# An antibody Fv against a CheY response regulator

The site on the CheY response regulator receiver domain protein from *Rhodospirillum rubrum* poses a mixed chemical problem. Nonpolar helix and loop surfaces lie beside acidic and basic side chains, so a binder has to cover the former without leaving the latter buried and unpartnered.

Target sequence: MFPSIPRPPSKPPAVLVVEDDPIIGLDLCETFTDLGYVSIHNATSASQALSILETQPIALAVLDYVLERGATSLPVADTLLVRSIPYLFITGVSDYDGFGKGIPFRHATAPRIEKPFVPTTLKATLLLLLRGRPHLLPAAGTTLE

Starting Fv: VH: EVKLEESGGGLVQPGGSMKLSCAASGFTFALAIVDWVRQSPEKGLEWVAEILKYPPSYAIHYAESVKGRFTVSRDDSKSSVYLQMNSLRAEDTGIYYCSGGIAKYWGQGTLVTVSA VL: QVVLTQSPGIMSASPGEKVTITCSASSSLVEMYWFQQKPGTSPKLWIYSVDFLQSGVPARFRGSGSGTSYSLTISRMEAEDAATYYCQQGFTLPYTFGGGTKLEIK

Predicted starting complex, target first:
């Protein structure tokens, strides 16, 4: 039997955005704000993201896979996977140029959105990602802006 | 504290069967991804199999050398993962480790000896 | 499958000496793991995702590399660092380990 006791939200769900481009990062944070999220943390590196995960109760994450200087958000994705925190990837067109630059198989079920994207694509992907986890959606009435 | 403990190793003849267990205690998210790794003097460390929690089911992968002979399973109510080994060969001899949390946690290992 | 070739197989270093252990991959990777193993014990995760130190690993250790070339560096060798070090890739199936580098103290 599924648990019948809802998990009442004492705090709004916190979102982690991992994006090293400050313009794209701001746009993602504004998109989450427009969807009704009020607790949004942006990290510009895997190290900063891991620090946020250790200190903040992150409920879901959006990860740009390829970061500056050949780094990836893979260690962040691994932490999210192990902790069962829902996440998705935002990818650039060049992220799939040849030679096994893809995301490792253990992350194959995480949704992937190509940049550039429109906010409705992110919203639709979040609804699929969070099915069965309605407590991670933003509060009703503020999400439709 | 998270601990992993392997059990079930021992001496077995070629062609025989054996079932290894990996029990987790403490914080059980270590079992979201479990890998079986074996070690022998001849081949060093060798990845054997992986079970990954992929709701609503699991993804399971095997090294080619054991595919068709070994089966991974899990029992979440007992915080345990199992490795069923059939049609054992001398080259399967080694110390078998379970590893969880993407290599973060390792058991102490259990020795499997396949000898006539 | 991806073959990992470690070099050297065995080496000795005096206390305070800089140590570099290399791991070459037969195809390009995006991640590398390093393990430390002492006799009679299981492997211990030492470095993950190329250059992140596992909790409790001394700051004198560093991981680096990209593509097909990766390394583990100890800035100043200490006696407790004597162990066998293995690299491992978890990017593509089947996952593979290097043959190991036995590091001894002089």
């Amino acid at each position: 039997m599924f648990p019948s006791i809802p998990r009442p939200p004492s705090k709004p769900p916190a979102v982690l955005v991992v994006e090293d481009d400050p313009i794209i990062g701001l746009d993602l944070c504004e998109t989450f704000t427009d969807l009704g999220y009020v607790s949004i943390h942006n990290a510009t590196s895997a190290s900063q993201a891991l620090s946020i995960l250790e200190t903040q109760p992150i409920a879901l994450a959006v990860l740009d896979y390829v970061l500056e200087r050949g780094a990836t958000s893979l260690p962040v994705a691994d932490t999210l996977l192990v902790r069962s925190i829902p996440y998705l990837f935002i990818t650039g067109v060049s992220d799939y140029d040849g030679f096994g630059k893809g995301i490792p198989f253990r992350h194959a079920t995480a949704p992937r959105i190509e940049k550039p994207f429109v906010p409705t694509t992110l919203k639709a992907t979040l609804l699929l990602l969070l099915r069965g986890r309605p407590h991670l959606l933003p509060a009703a009435g503020t999400t439709l802006e | 504290e998270v601990k992993l403990e392997e059990s079930g190793g021992g001496l077995v003849q070629p062609g025989g069967s054996m079932k290894l267990s990996c029990a987790a205690s403490g914080f059980t998210f270590a079992l979201a991804i479990v890998d079986w790794v074996r070690q022998s003097p001849e081949k060093g460390l060798e990845w054997v199999a992986e079970i990954l929690k992929y709701p609503p089911s699991y993804a399971i992968h095997y090294a080619e050398s054991v595919k068709g002979r070994f089966t991974v399973s899990r029992d979440d109510s007992k915080s345990s993962v199992y490795l069923q080994m059939n049609s054992l060969r001398a080259e399967d001899t080694g110390i078998y480790y379970c590893s969880g949390g993407i290599a973060k946690y390792w058991g102490q290992g259990t020795l499997v000896t396949v000898s006539a | 499958q991806v073959v990992l070739t470690q070099s050297p197989g065995i080496m000795s270093a005096s206390p305070g000496e800089k140590v570099t252990i290399t791991c070459s991959a037969s195809s390009s990777l995006v991640e590398m793991y390093w393990f430390q193993q002492k006799p009679g014990t299981s492997p211990k995760l030492w470095i993950y995702s190329v250059d992140f130190l596992q909790s409790g690993v001394p700051a004198r250790f560093r991981g680096s590399g990209s593509g097909t070339s990766y390394s583990l560096t100890i800035s100043r060798m200490e006696a407790e660092d004597a162990a066998t070090y293995y690299c491992q890739q978890g990017f593509t199936l089947p996952y593979t380990f290097g043959g190991g580098t036995k590091l001894e103290i002089k």

All structures and binding changes here are computed predictions, with nothing measured in the lab. Binder residues are marked HC (heavy chain) or LC (light chain) and numbered sequentially along each chain; unmarked residues are the target's. Each step modifies the incumbent, the best design so far, and is compared with it.

In the starting model, the HC loops meet target Leu81, Val82 and the Phe105–Thr109 stretch, while LC Phe52 lies against Ser47, Leu50 and Pro75. LC Tyr33 hydrogen-bonds to Asp78. LC Glu31 forms a salt bridge with Arg106 but also sits near the like-charged Asp78.

## Step 1: HC p.Phe29Leu / LC p.Tyr48Ile

Carrying HC p.Phe29Leu / LC p.Tyr48Ile, the binder is predicted to bind worse than the starting design, which remains the incumbent. HC Phe29 in CDR-H1 only grazes Val82, and framework LC Tyr48 grazes Leu50 and Pro75. Smaller aliphatic side chains may not reach these surfaces, but the variant has no reliable pose to confirm this.

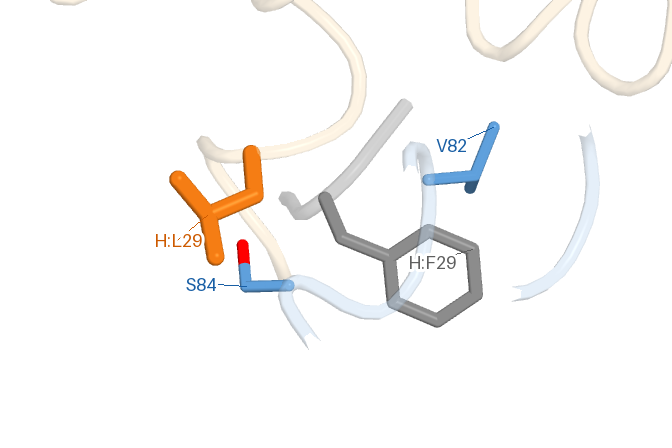
HC p.Phe29Leu near Val82 and Ser84, with the old side chain gray, the new one orange and target residues blue. In every panel, a dashed line is a polar contact in that particular model; the text goes by what most predictions agree on, which may be fewer bonds.

## Step 2: HC p.Phe29Tyr / LC p.Phe91Asn

Introduced into the binder, HC p.Phe29Tyr / LC p.Phe91Asn gives a greatly improved predicted affinity, and both substitutions are carried forward. HC Tyr29 packs against Val82 and Arg83, where a ring with a polar tip plausibly suits a partly charged surface. In CDR-L3, LC Asn91 gives up the phenylalanine's packing on Gly102 and only brushes Pro104. The contacts point toward the tyrosine, although neither change is isolated.

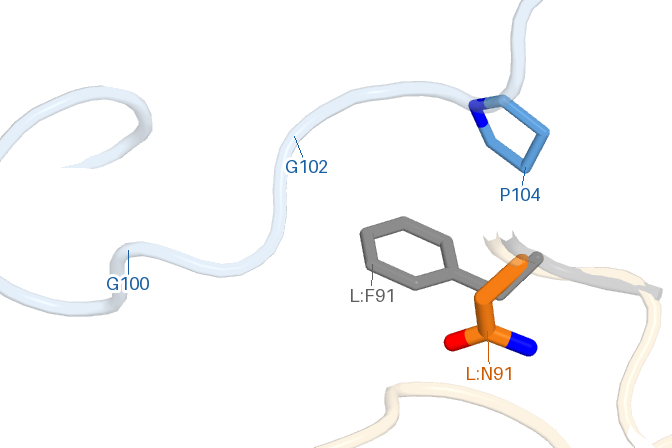
LC p.Phe91Asn beside Gly100, Gly102 and Pro104.

## Step 3: HC p.Leu52Tyr / p.Tyr54Phe

The computed effect of HC p.Leu52Tyr / p.Tyr54Phe on binding is neutral, so the incumbent stays. Both CDR-H2 positions keep their partners: Arg106 for HC 52, and Phe105, Ala108 and Thr109 for HC 54. The HC Tyr54 hydroxyl seems dispensable at this stage. A new hydrogen bond from HC Lys53 to Ser84 brings no net gain.

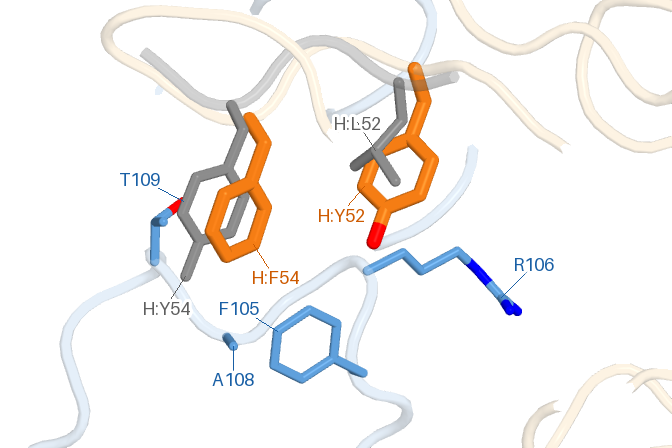
HC p.Leu52Tyr / p.Tyr54Phe with Phe105, Arg106, Ala108 and Thr109.

## Step 4: HC p.Ala32Gly / p.Ile33Gly

On this prediction, HC p.Ala32Gly / p.Ile33Gly would make binding much weaker, and the pair is dropped. In the incumbent, HC Ala32 rests on Val82, and HC Ile33 on Leu81 and Arg106. No dependable pose emerges for the variant. Adjacent glycines remove that nonpolar cover and probably loosen CDR-H1.

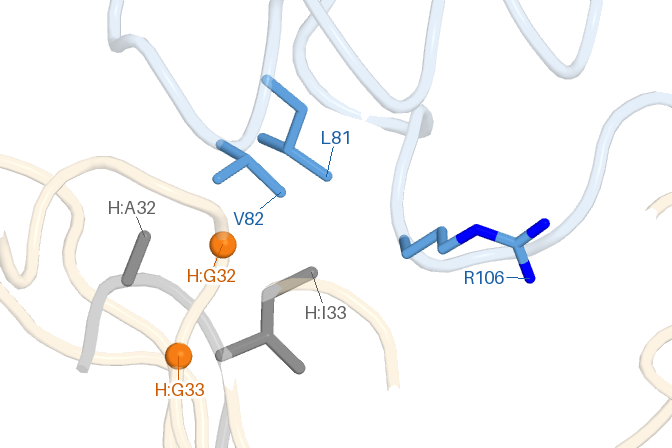
HC p.Ala32Gly / p.Ile33Gly laid onto the earlier design's pose, with Leu81, Val82 and Arg106.

## Step 5: HC p.Gly101Arg / LC p.Tyr48Trp

With HC p.Gly101Arg / LC p.Tyr48Trp, the binder is expected to bind worse than the incumbent and is set aside. LC Trp48 adds Leu50 to the existing Pro75 contact. In CDR-H3, however, a glycine that skims Val82 becomes a positive charge near Arg106. HC Ile33 loses Leu81, HC Ile102 loses Val82, and LC Tyr33 loses its hydrogen bond to Asp78. Repulsion or crowding may be displacing the center of the interface.

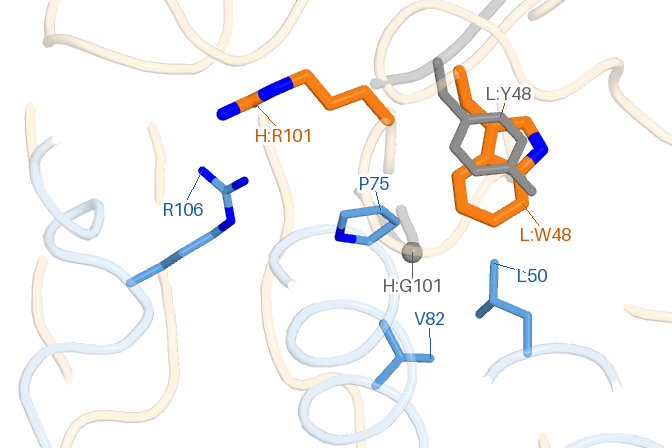
HC p.Gly101Arg / LC p.Tyr48Trp with Leu50, Pro75, Val82 and Arg106.

## Step 6: LC p.Leu29Gln / p.Tyr48Asp

LC p.Leu29Gln / p.Tyr48Asp severely compromises the modelled affinity and is not kept. LC Leu29 in CDR-L1 has no lasting target contact, whereas LC Tyr48 covers Pro75. The variant cannot be placed with confidence. A carboxylate is a poor match for a proline ring, though losing the leucine could also unsettle its loop.

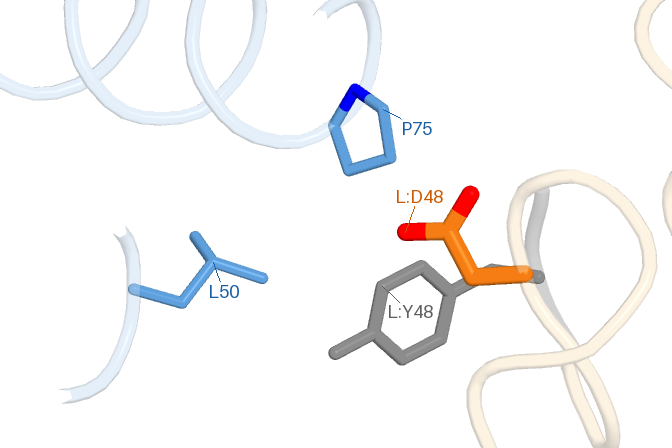
LC p.Tyr48Asp near Leu50 and Pro75.

## Step 7: HC p.Tyr54Thr / p.Gly101Val

The predicted effect of HC p.Tyr54Thr / p.Gly101Val is strongly detrimental, leaving the incumbent in place. HC Thr54 holds none of the tyrosine's contacts with Phe105, Ala108 and Thr109. HC Val101 does pack against Val82, and LC Tyr33 gains a hydrogen bond to Arg106. Since phenylalanine is tolerated at HC 54, loss of the ring is the likelier cause.

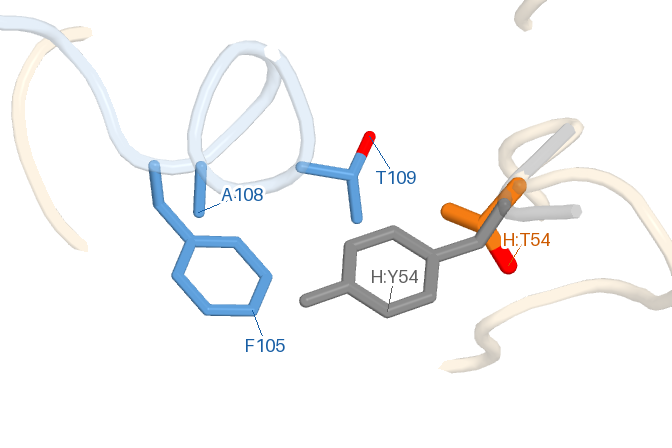
HC p.Tyr54Thr beside Phe105, Ala108 and Thr109.

## Step 8: HC p.Ile102Tyr / LC p.Phe52Ile

By this calculation, HC p.Ile102Tyr / LC p.Phe52Ile would make binding far weaker, and neither is retained. HC Ile102 sits against Asp78 and Val82, while LC Phe52 in CDR-L2 spans Ala46, Ser47, Leu50 and Pro75. Isoleucine may cover that broad patch poorly, but without a trustworthy pose the two effects cannot be separated.

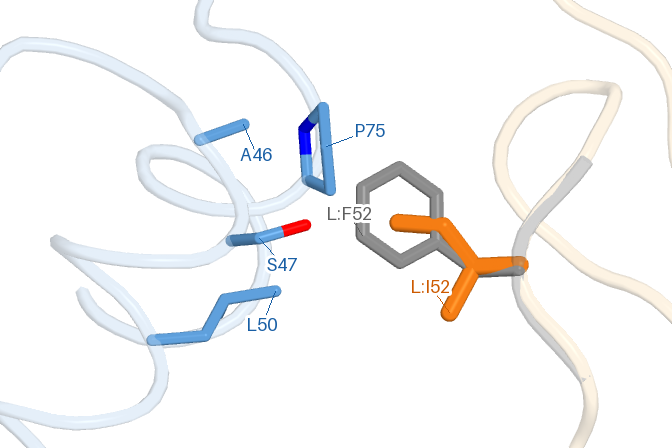
LC p.Phe52Ile laid onto the earlier design's pose, with Ala46, Ser47, Leu50 and Pro75.

## Step 9: HC p.Ile33Val / p.Pro56Asp

Carrying HC p.Ile33Val / p.Pro56Asp, the binder is predicted to bind better and becomes the incumbent. HC Val33 keeps Leu81 but releases Arg106, whose backbone now hydrogen-bonds to HC Tyr54. HC Asp56 lightly touches Arg131, where the CDR-H2 proline had no steady partner. The smaller valine may let the loops settle, and the aspartate may add a weak attraction; their shares are unknown.

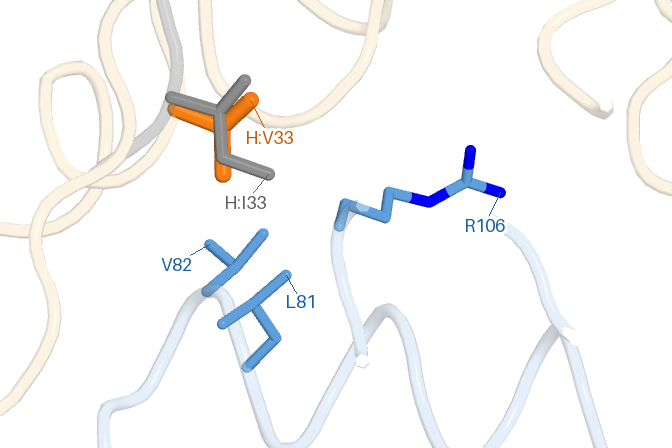
HC p.Ile33Val with Leu81, Val82 and Arg106.

## Step 10: HC p.Leu52Met / p.Ile102Gln

Introducing HC p.Leu52Met / p.Ile102Gln gives a sharply compromised predicted affinity, so the incumbent stands. HC Leu52 packs against Arg106, and HC Ile102 now against Asp78, Val82 and Arg106. The variant's pose is uncertain. Methionine is a conservative replacement, so suspicion falls more on putting a polar amide beside Val82.

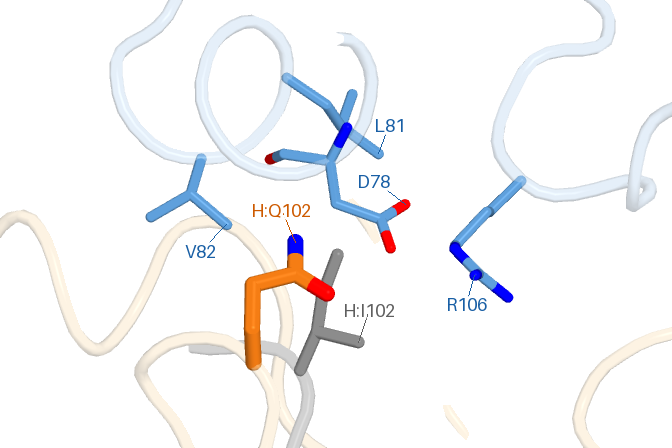
HC p.Ile102Gln laid onto the earlier design's pose, with Asp78, Leu81, Val82 and Arg106.

## Step 11: HC p.Ala32Asn / p.Gly101Ala

The modelled effect of HC p.Ala32Asn / p.Gly101Ala on binding is favorable, and both join the incumbent. HC Asn32 preserves the packing on Val82 and adds hydrogen bonds to that residue's backbone and to Ser84. The HC Ala101 methyl turns a glancing contact with Val82 into packing. Together they appear to satisfy both the nonpolar side chain and the polar groups around it.

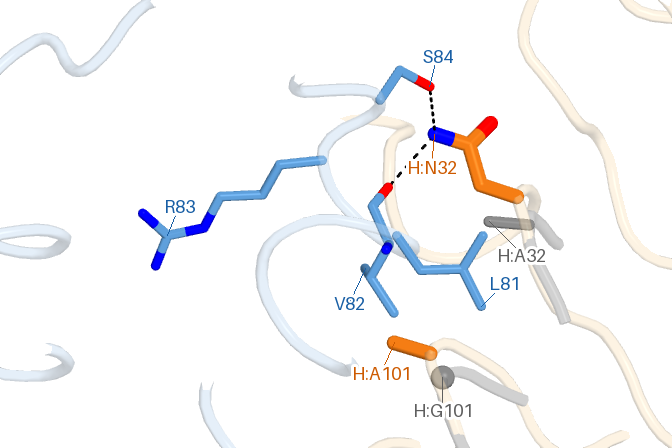
HC p.Ala32Asn / p.Gly101Ala with Leu81, Val82, Arg83 and Ser84.

## Step 12: HC p.Pro55Leu / p.Ile102Leu

On this prediction, HC p.Pro55Leu / p.Ile102Leu would leave binding essentially unchanged, and the incumbent stays. HC Leu55 extends the CDR-H2 contact with Arg133 to Ser84 and Pro86, and HC Leu102 adds Arg106 to Asp78 and Val82. Meanwhile HC Tyr54 moves its hydrogen bond from the Arg106 backbone to that of Ile85, HC Leu52 trades Arg106 for Leu81, and HC Asn32 stops packing on Val82. Gains and losses seem to cancel.

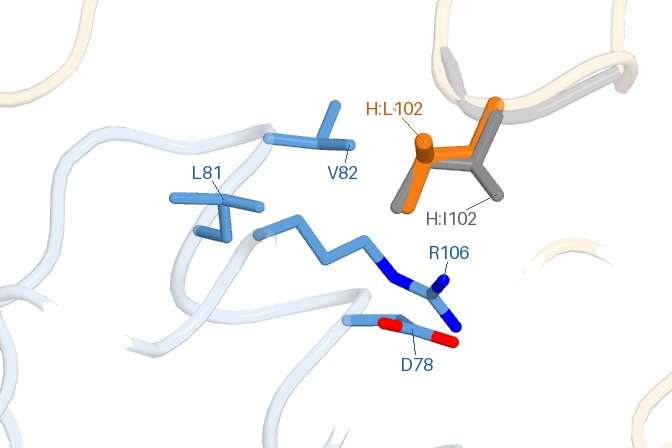
HC p.Ile102Leu with Asp78, Leu81, Val82 and Arg106.

## Step 13: HC p.Pro55Leu / LC p.Gly90Thr

With HC p.Pro55Leu / LC p.Gly90Thr, the binder is expected to bind like the incumbent and does not replace it. LC Thr90 in CDR-L3 keeps the backbone hydrogen bond to Arg106 and adds one from its side chain, while LC Glu31 is no longer close to Asp78. HC Leu55 again reaches Ser84 and Pro86. HC Tyr54 again shifts toward Ile85, losing Thr109 and its Arg106 bond, which may offset the gains.

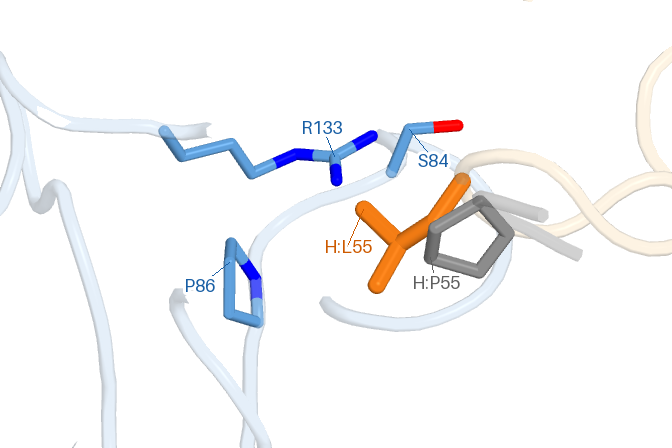
HC p.Pro55Leu with Ser84, Pro86 and Arg133.

## Step 14: HC p.Leu52Ile / p.Ile102Leu

HC p.Leu52Ile / p.Ile102Leu gives a conserved computed affinity, and the incumbent is unchanged. HC Ile52 still lies against Arg106, and HC Leu102 adds that residue to its Asp78 and Val82 contacts. Both positions seem to accept either isomer, which preserves size and nonpolar character.

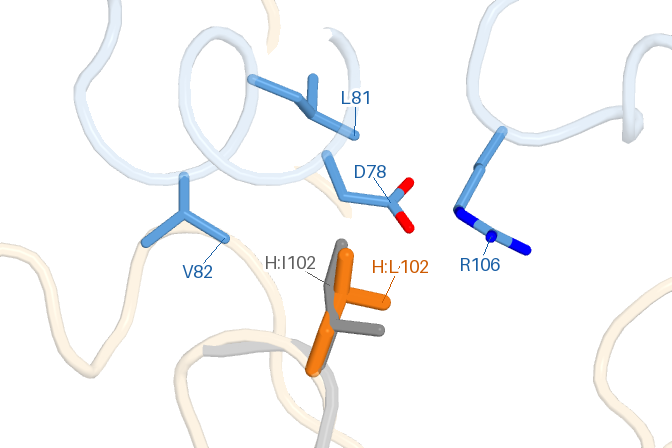
HC p.Ile102Leu among Asp78, Leu81, Val82 and Arg106.

## Step 15: HC p.Asn32Asp / LC p.Ser49Arg

The predicted effect of HC p.Asn32Asp / LC p.Ser49Arg is highly detrimental, and the pair is discarded. HC Asn32 hydrogen-bonds to the Val82 backbone and Ser84, and LC Ser49 in CDR-L2 fits against Pro75. There is no credible pose for the variant. Aspartate cannot donate a side-chain hydrogen bond as the amide can, and arginine may be too bulky beside Pro75; either could account for the result.

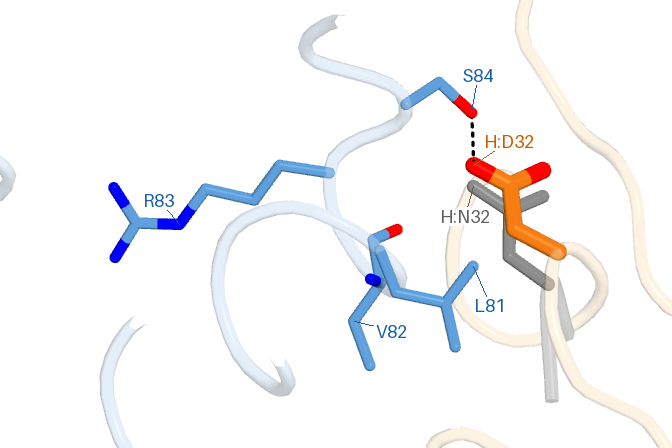
HC p.Asn32Asp near Leu81, Val82, Arg83 and Ser84.

## Step 16: HC p.Ile102Trp / LC p.Tyr33Trp

As modelled, HC p.Ile102Trp / LC p.Tyr33Trp would make binding no different, so the incumbent holds. HC Trp102 broadens the packing to Leu81 and Arg106 and hydrogen-bonds to the Asp78 backbone. In CDR-L1, LC Trp33 loses the tyrosine's hydrogen bond to Asp78, while HC Val33 leaves Leu81 and HC Ala101 leaves Val82. A large ring can evidently fit at HC 102, so bulk alone is unlikely to explain step 8.

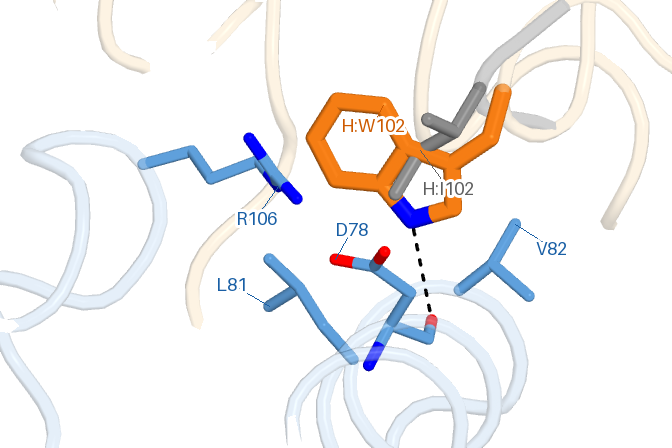
HC p.Ile102Trp with Asp78, Leu81, Val82 and Arg106.

## Step 17: HC p.Leu52Ile / LC p.Asn91Phe

Carrying HC p.Leu52Ile / LC p.Asn91Phe, the binder is predicted to bind like the incumbent, which is retained. HC Ile52 adds Leu81 to its Arg106 contact, and LC Phe91 restores the original packing on Gly102 and Pro104. This indifference to the reversion suggests, without proving it, that HC Tyr29 supplies most of the gain in step 2.

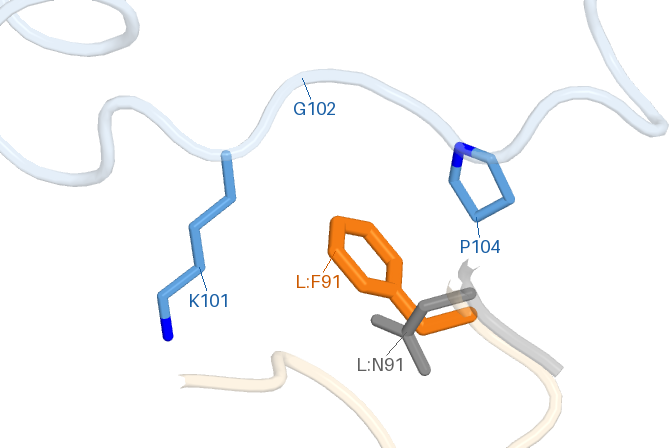
LC p.Asn91Phe beside Lys101, Gly102 and Pro104.

## The final design

The best design is that of step 11, carrying HC p.Phe29Tyr / p.Ala32Asn / p.Ile33Val / p.Pro56Asp / p.Gly101Ala and LC p.Phe91Asn. It is predicted to bind far better than the start, with a confidently modelled interface.

Final Fv: VH: EVKLEESGGGLVQPGGSMKLSCAASGFTYALNVVDWVRQSPEKGLEWVAEILKYPDSYAIHYAESVKGRFTVSRDDSKSSVYLQMNSLRAEDTGIYYCSGAIAKYWGQGTLVTVSA VL: QVVLTQSPGIMSASPGEKVTITCSASSSLVEMYWFQQKPGTSPKLWIYSVDFLQSGVPARFRGSGSGTSYSLTISRMEAEDAATYYCQQGNTLPYTFGGGTKLEIK

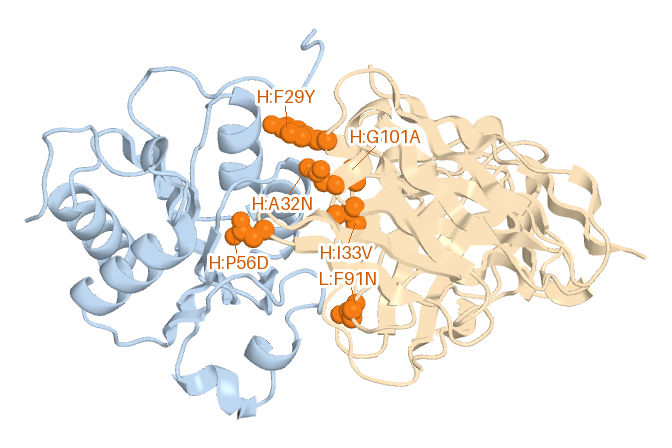
The final complex, with the target pale blue, the binder pale orange and side chains that differ from the start as orange spheres.

## What this target wants

Because every step pairs two substitutions, individual preferences are inferences. The predictions favor close coverage of target Leu81–Ser84: tyrosine at HC 29 against Arg83, a neutral hydrogen-bonding amide at HC 32, valine at HC 33, alanine at HC 101, and a hydrophobic side chain at HC 102, where isoleucine, leucine and tryptophan all appear in tolerated designs.

They also favor keeping aromatic rings at HC 54, against the Arg106–Thr109 loop, and at LC 48 and LC 52, around Pro75. The best model partners Arg106 with LC Glu31 and the LC Gly90 backbone, and Asp78 with LC Tyr33. Aspartate at HC 56 accompanies a gain, while HC 52, HC 55 and LC 91 allow some variation.

The predictions argue against paired glycines at HC 32 and 33, replacing those aromatic rings with smaller side chains, glutamine at HC 102, and new charges at HC 32, HC 101, LC 48 or LC 49. Extra contacts alone bring no predicted benefit when they displace existing ones.